# Mutations in a nanobody designed against a RelE/ParE family toxin

The target was a type II toxin-antitoxin system RelE/ParE family toxin.

Target sequence: MKFETTPSFDGDVRRLKPAHLAEFRTVLREKFIPACDAFAKDPSTPWPASLRVKSMRAAPGIFEMTWSFSSPDGRATFEIVTVDDEPRIRWRRVGDHDVFRNP

Starting nanobody, numbered sequentially along the chain: EVQLVESGGGVVQPGGSLRLSCAASGFDIGNKFMAWYRQAAGIERELIASIGLIVLTVYVDSVKGRFTISRDNSENTMYLQMNSLRAEDTGLYYCAREGPKPGTADYWGQGTLVTVSS

The two are predicted to dock like this:
């Protein structure tokens, strides 16, 4: 599974407080990336419940991921795009509740 | 087979610069967290910089503003640009692929030696 980012995501990351960046890196390293690796081996693999991944009603095709290591909850949005018959994760936004305004 | 091969180490004067490279094979570095570690004589390896995705970089305080971690996914290679080098930067520099837990690595390179000496 390949990953890519958007300019909006890159900007969001630069605006994260150091503690929130560390939490997001931890969530990706410990939960998200292992789940992507497992999915590549077995496409029936579910997202870990602790990531609370769900499709966004107001933005079909966009997924929200939420984690709660500290307050407020961290949130990120991504889409799954197909390039040359292979799925990629395209990261769109990261931050807190305001991610919902422009997912 | 996963392999990590470091290069670019050498002897440099204080205030100088070096660029380390880590060529990876057997996996795509673009979908892993990658890191540089440093080991001075008699001390355990310490994480100095880590990169996840393009922009998820972190540094230990002693190198912030002086070192820059980056990667080129098309060449499957990670870099460490080291500026304003100091004597305390002397050590063996390792490229690593990070495991799921912080401070864990599942693959290591052989290391490249950096000596900062007048």
């Amino acid at each position: 599974m390949k990953f890519e980012t958007t300019p909006s995501f890159d900007g969001d990351v630069r605006r994260l407080k150091p503690a929130h960046l560390a939490e997001f890196r931890t969530v990706l390293r410990e939960k998200f990336i292992p789940a992507c690796d497992a999915f590549a081996k077995d496409p029936s693999t579910p997202w870990p419940a602790s990531l609370r991944v769900k499709s966004m009603r107001a933005a079909p095709g966009i997924f929200e991921m939420t984690w709660s290591f500290s307050s407020p909850d961290g949130r990120a949005t991504f889409e799954i795009v197909t390039v040359d018959d292979e799925p990629r994760i395209r990261w769109r936004r990261v931050g807190d509740h305001d991610v919902f305004r422009n997912p | 087979e996963v392999q990590l091969v470091e290069s670019g180490g050498g002897v440099v004067q204080p205030g100088g610069s070096l660029r380390l490279s880590c060529a990876a094979s057997g996996f795509d570095i673009g979908n892993k967290f990658m890191a540089w570690y440093r080991q001075a004589a008699g001390i355990e390896r310490e994480l100095i910089a880590s990169i996840g995705l393009i922009v998820l970089t972190v540094y230990v305080d002693s190198v912030k503003g002086r070192f820059t971690i980056s990667r080129d996914n098309s060449e499957n290679t990670m870099y460490l640009q080291m500026n304003s080098l100091r004597a305390e930067d002397t050590g063996l520099y390792y490229c690593a692929r990070e495991g799921p837990k912080p401070g864990t690595a599942d693959y290591w390179g052989q290391g490249t030696l950096v000596t900062v000496s007048s």

All structures and changes in binding described here were computed, and none was measured.

## Lys32 to Tyr

Lys32, in the binder's CDR1, formed a salt bridge with Asp37 on a target helix and was replaced by tyrosine. Predicted affinity was severely compromised. The mutant could not be placed reliably on the target. Tyrosine has no positive charge to offer the aspartate, so loss of the ion pair was a likely cause.

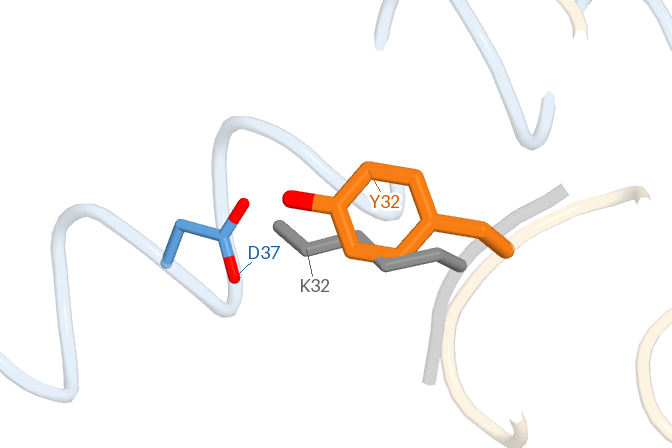
Lys32 to Tyr beside target Asp37, with the old side chain in gray, the new one in orange and the target residue in blue. Each close-up shows one of several predicted models, with close polar atoms joined by dashes; the discussion ignores those that don't recur across predictions.

## Gly52 to Gln

Glutamine replaced Gly52, a CDR2 residue that only grazed target Arg25. The computed verdict was greatly reduced binding relative to the starting design. No dependable complex emerged, but a polar amide may have been hard to accommodate near the target's hydrophobic Phe3, Leu28 and Ile33.

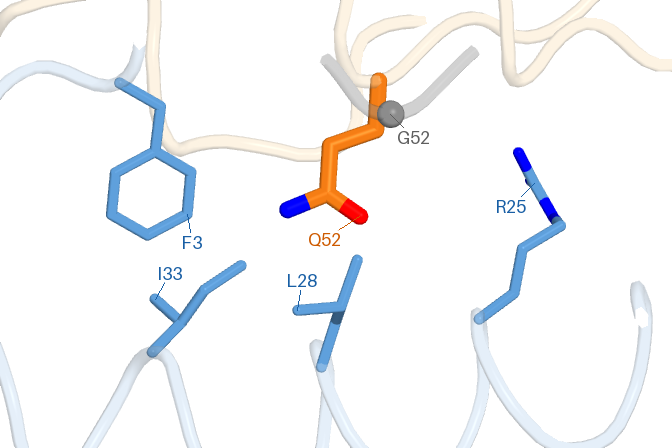
Gly52 to Gln, with target Phe3, Arg25, Leu28 and Ile33.

## Phe33 to Met and Val55 to Thr

This mutant combined Phe33 to Met in CDR1 with Val55 to Thr in CDR2. Phe33 had rested against target Arg25, Leu28, Arg29 and Ile33, and Val55 against target Phe9, Asp10 and Val13. Together the mutations sharply compromised predicted affinity, and neither was kept. The binding mode became uncertain. Loss of the aromatic ring, a new hydroxyl in a largely nonpolar contact, or both could have been responsible.

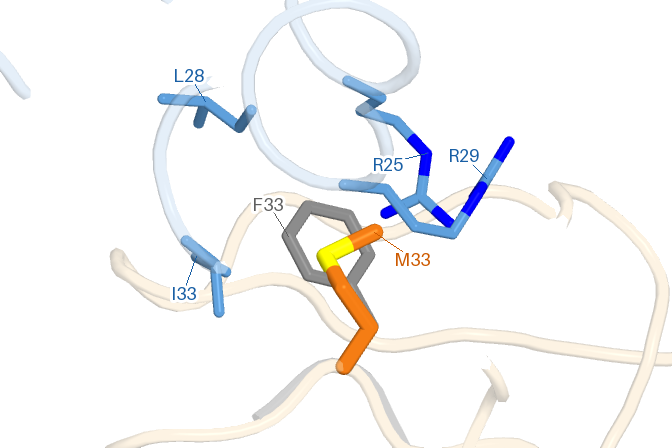
Phe33 to Met, with the mutant overlaid on the earlier design's pose, beside target Arg25, Leu28, Arg29 and Ile33.

## Gly52 to Phe

Gly52, with its marginal contact to target Arg25, was changed to phenylalanine. Engineered into the starting design, the mutation tightened modelled binding, and this mutant became the baseline. The ring lay against target Phe3, Leu28 and Ile33, and binder Leu56 gained a contact with target Phe9. Phenylalanine probably filled a hydrophobic space that glycine had left empty. The contrast with glutamine suggested that added bulk helped only when its chemistry suited that surface.

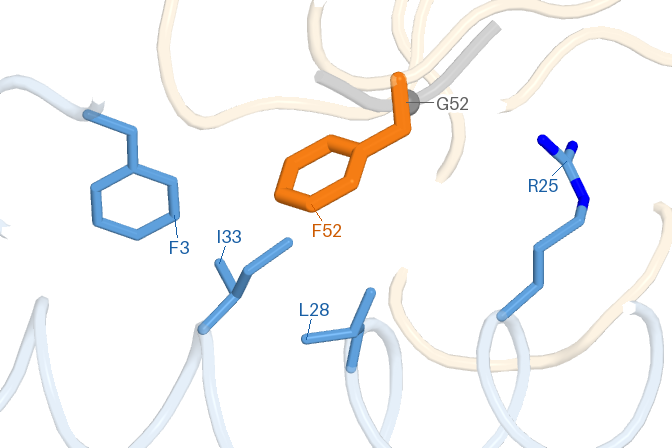
Gly52 to Phe, with target Phe3, Arg25, Leu28 and Ile33.

## Pro100 to Asp

Pro100 in CDR3, which only brushed target Arg29 and Glu30, was mutated to aspartate. The target was predicted to find this mutant an essentially unchanged partner, so the baseline retained proline. Asp100 made the same glancing contacts and formed no salt bridge with the arginine. The position seemed too peripheral for the new charge to matter.

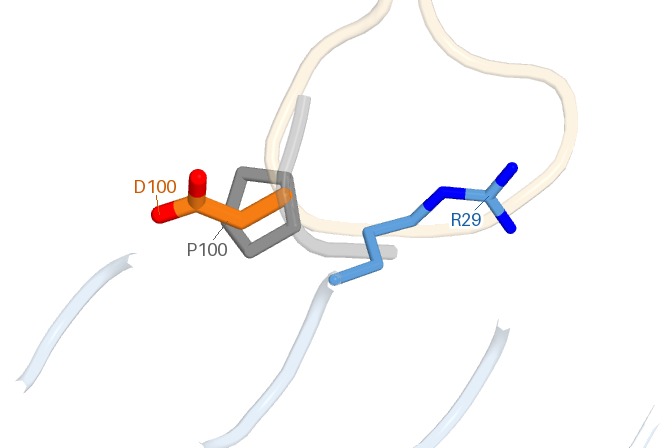
Pro100 to Asp, with target Arg29.

## Phe33 to Ala

Phe33 was shortened to alanine, removing the ring that covered target Arg25, Leu28, Arg29 and Ile33. The mutant was expected to bind far less tightly than the baseline. Its position on the target could not be established. A methyl group presumably could not reach across the helical surface that the ring had buried.

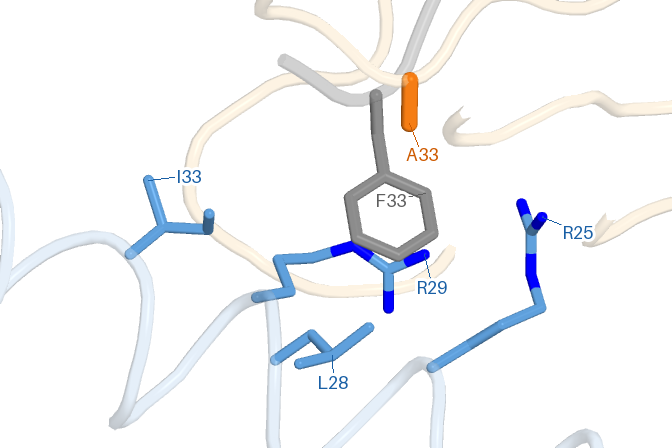
Phe33 to Ala, with target Arg25, Leu28, Arg29 and Ile33.

## Phe33 to Val

Valine was substituted for the same Phe33, opposite target Arg25, Leu28, Arg29 and Ile33. Computed affinity fell into the severely compromised class, and no trustworthy arrangement of the two proteins was found. Valine is nonpolar but short and branched near the backbone, which suggested that this site required reach and shape as well as hydrophobicity.

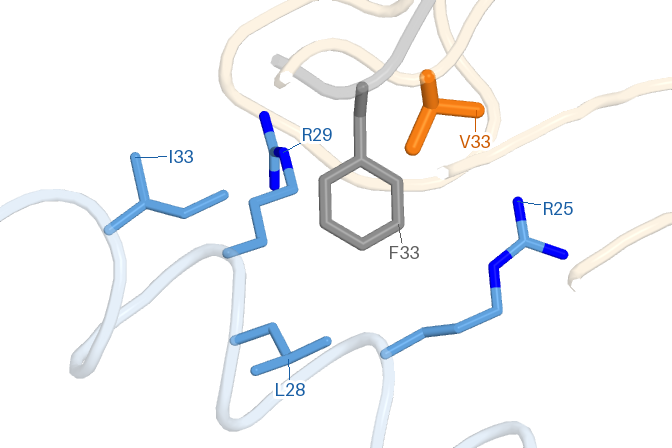
Phe33 to Val, with target Arg25, Leu28, Arg29 and Ile33.

## Phe33 to Glu

Phe33 to Glu put an acid where the ring had met target Arg25 and Arg29, along with Leu28 and Ile33. The predicted verdict was much weaker binding, and Phe33 stayed. The complex was too uncertain to assign contacts. Although glutamate can pair with arginine, any such attraction apparently failed to replace a flat ring lying over aliphatic side chains and the arginines' hydrocarbon stems.

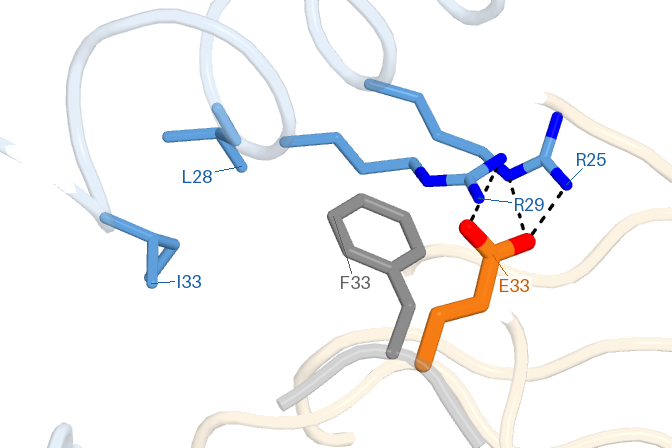
Phe33 to Glu, with target Arg25, Leu28, Arg29 and Ile33.

## Gly99 to Asp

Gly99 in CDR3, in faint contact with target Arg29, was changed to aspartate. The mutation left predicted affinity about where it was and was not carried forward. Asp99 scarcely engaged the arginine either. As at binder position 100, placing an acid in the general vicinity of a positive charge did not appear sufficient to create a salt bridge.

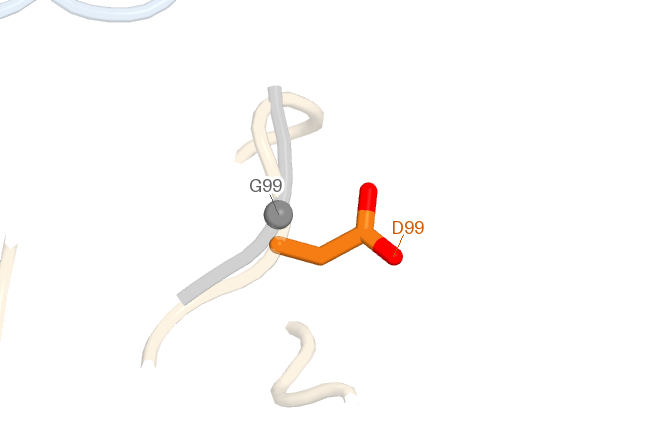
Gly99 to Asp, with no target residue near enough to be drawn.

## Asn31 to Leu

Leucine replaced Asn31 in CDR1, which had hydrogen-bonded to the backbone of target Met1 and leaned on target Phe3. Introduced into the baseline, the mutation greatly tightened predicted binding, so Leu31 was carried forward with Phe52. Leucine gave up the hydrogen bond and settled against Lys2 and Phe3 on the target's N-terminal strand. A hydrogen bond at an exposed chain end competes with water, and burying nonpolar surface was probably worth more.

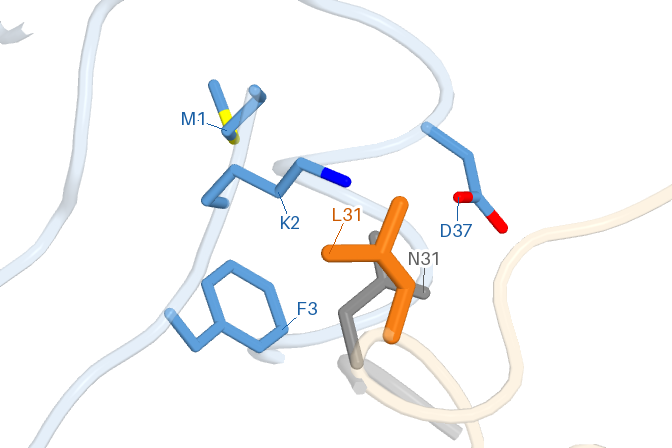
Asn31 to Leu, with target Met1, Lys2, Phe3 and Asp37.

## Leu31 to Trp

The newly installed Leu31, in contact with target Lys2 and Phe3, was enlarged to tryptophan. With this mutation the nanobody was modelled as a far looser partner, and leucine was retained. Trp31 still touched target Phe3 but no longer Lys2, while binder Leu56 lost its packing against target Arg25. The indole may have been too large for the site, disturbing the fit elsewhere.

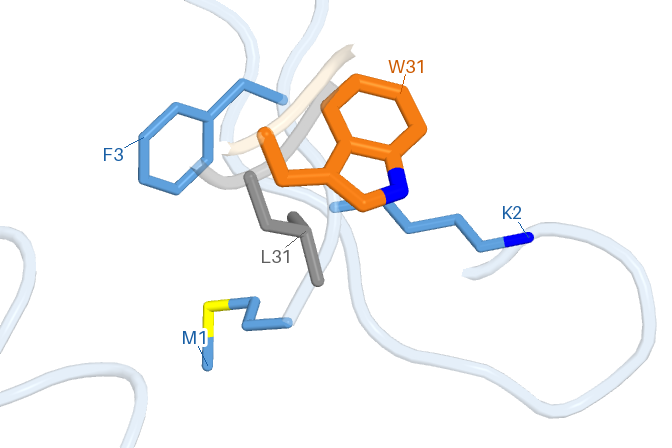
Leu31 to Trp, with target Met1, Lys2 and Phe3.

## Leu53 to Asp

Leu53 in CDR2, nestled among target Phe3, Thr5, Phe9 and Trp91, was mutated to aspartate. The mutant was predicted to bind much less tightly than the baseline. It adopted no well-defined position on the target. A carboxylate in this largely aromatic pocket would have to shed water without a countercharge, probably adding to the cost of losing leucine's packing.

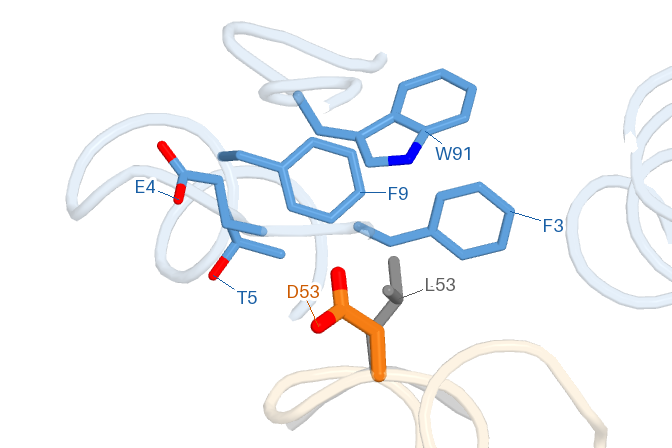
Leu53 to Asp, with the mutant superposed on the earlier design's pose, beside target Phe3, Glu4, Thr5, Phe9 and Trp91.

## Leu56 to Tyr

Tyrosine replaced Leu56 in CDR2, which contacted target Phe9, Val13, Phe24 and Arg25 and also made a backbone hydrogen bond to that arginine. Modelled affinity was heavily compromised, and the baseline stood. No reliable interface was available to inspect, but the groove between these target helices may have been too confined for a long, rigid ring with a polar tip.

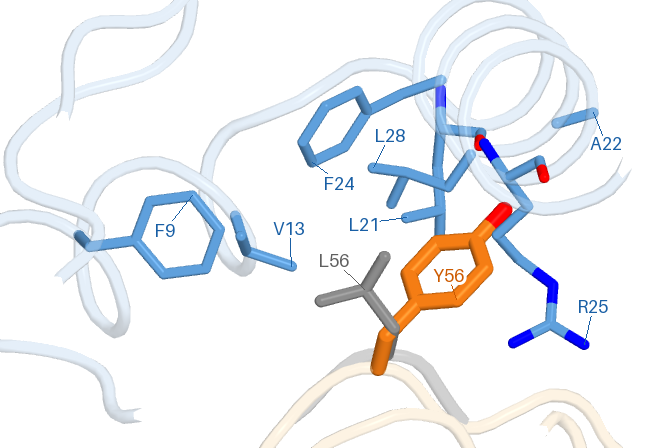
Leu56 to Tyr, with the mutant overlaid on the earlier design's pose, among target residues including Phe9, Val13, Phe24 and Arg25.

## Ile54 to Gly and Leu56 to Ile

Two CDR2 mutations were combined, Ile54 to Gly and Leu56 to Ile. Ile54 had no persistent contact with the target, whereas Leu56 lay against target Phe9, Val13, Phe24 and Arg25. The computed verdict was improved binding, and both mutations entered the baseline.

Gly54 likewise made no lasting contact. Ile56 touched target Val13, Phe24 and Arg25, without the Phe9 contact or the backbone hydrogen bond, and binder Val55 picked up packing against target Phe9. Glycine may have let the loop relax, or isoleucine may have suited the groove better, but neither was tested alone.

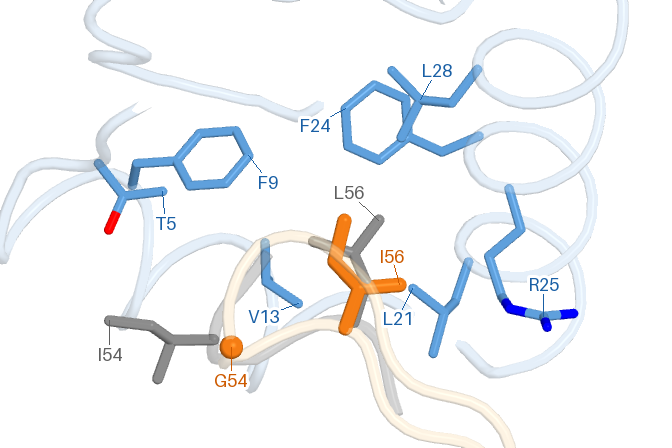
Leu56 to Ile and Ile54 to Gly, with target residues including Phe9, Val13, Phe24 and Arg25.

## Lys32 to Ile and Ser50 to Asp

Lys32 in CDR1, the salt-bridge partner of target Asp37, became isoleucine, while Ser50 in CDR2, hydrogen-bonded to target Arg25, became aspartate. The pair severely compromised predicted affinity and was discarded.

Asp50 formed salt bridges with target Arg25 and Arg29, and binder Pro102 came to rest on Arg29, but Ile32 had no stable contact. The salt bridges from binder Asp28 to target Lys2 and from binder Glu98 to target Arg29 also disappeared, as did the contact of binder Val55 with target Val13. The new ion pairs apparently did not repay these losses. Removing Lys32 was a plausible contributor, given the tyrosine mutant, although Asp50 may also have competed with Glu98.

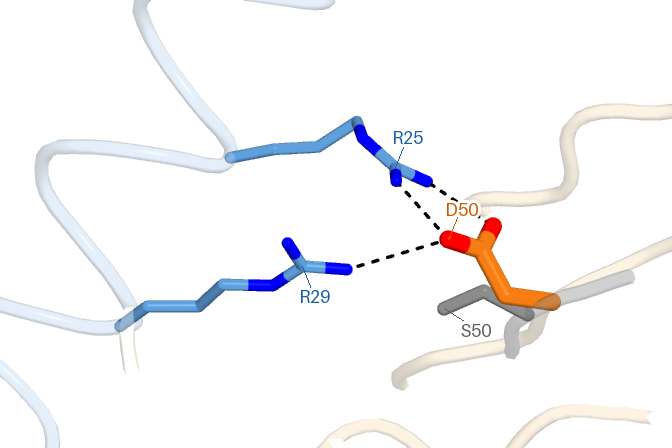
Ser50 to Asp, with target Arg25 and Arg29.

## Leu53 to Ile

Leu53, in the pocket lined by target Phe3, Thr5, Phe9 and Trp91, was exchanged for its isomer isoleucine. Built into the baseline, the mutation greatly loosened computed binding and was not retained. Ile53 touched the same residues, so the contacts did not explain the result. Branching closer to the backbone may have strained the loop or worsened the fit.

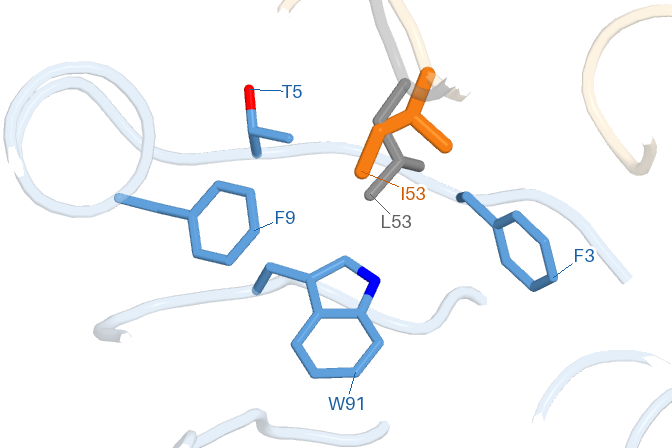
Leu53 to Ile, with target Phe3, Thr5, Phe9 and Trp91.

## Leu31 to Asn and Val58 to Ile

Leu31, which lay on target Lys2 and Phe3, was returned to asparagine, and Val58 in CDR2, which touched target Arg25, became isoleucine. The target was predicted to find this mutant a much looser partner, leaving the baseline unchanged. Asn31 recovered its hydrogen bond to the target's Met1 backbone and kept the Phe3 contact but lost Lys2. Ile58 still touched target Arg25. The reversion was the likelier cause, since the opposite mutation alone had produced a large predicted gain, but the effect of Ile58 was not isolated.

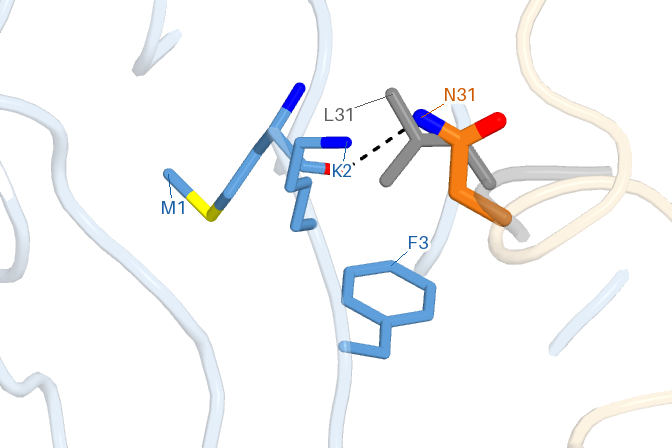
Leu31 to Asn, with target Met1, Lys2 and Phe3.

## The resulting design

The best design carried Asn31 to Leu, Gly52 to Phe, Ile54 to Gly and Leu56 to Ile. It was predicted to bind far better than the starting nanobody, and its interface was modelled with confidence.

Final sequence: EVQLVESGGGVVQPGGSLRLSCAASGFDIGLKFMAWYRQAAGIERELIASIFLGVITVYVDSVKGRFTISRDNSENTMYLQMNSLRAEDTGLYYCAREGPKPGTADYWGQGTLVTVSS

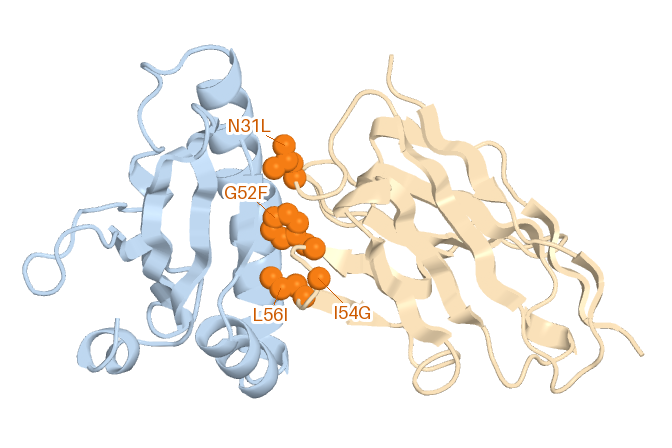
The whole final complex, with the target in pale blue, the binder in pale orange and side chains that differ from the start as orange spheres.

## What the predictions favored

The predictions favored a closely fitted hydrophobic core built from CDR1 and CDR2. On the binder, this meant phenylalanine at 33 over the target's Arg25 to Ile33 stretch, phenylalanine at 52 against target Phe3, Leu28 and Ile33, and leucine at 53 in the pocket containing target Trp91. Leucine was preferred at 31, on the target's N-terminal strand. Aliphatic residues at 55 and 56 covered the area around target Val13, with Ile56 favored in combination with Gly54.

Around this core, the best design kept salt bridges from binder Asp28, Lys32 and Glu98 to target Lys2, Asp37 and Arg29, respectively, while binder Ser50 and Val58 engaged target Arg25.

The predictions argued against polar or charged side chains in the core, large aromatics at binder positions 31 and 56, and giving up Lys32 or the Phe33 ring. Acids at 99 or 100 added nothing evident. Shape appeared to matter alongside hydrophobicity, since even isoleucine could not stand in for Leu53.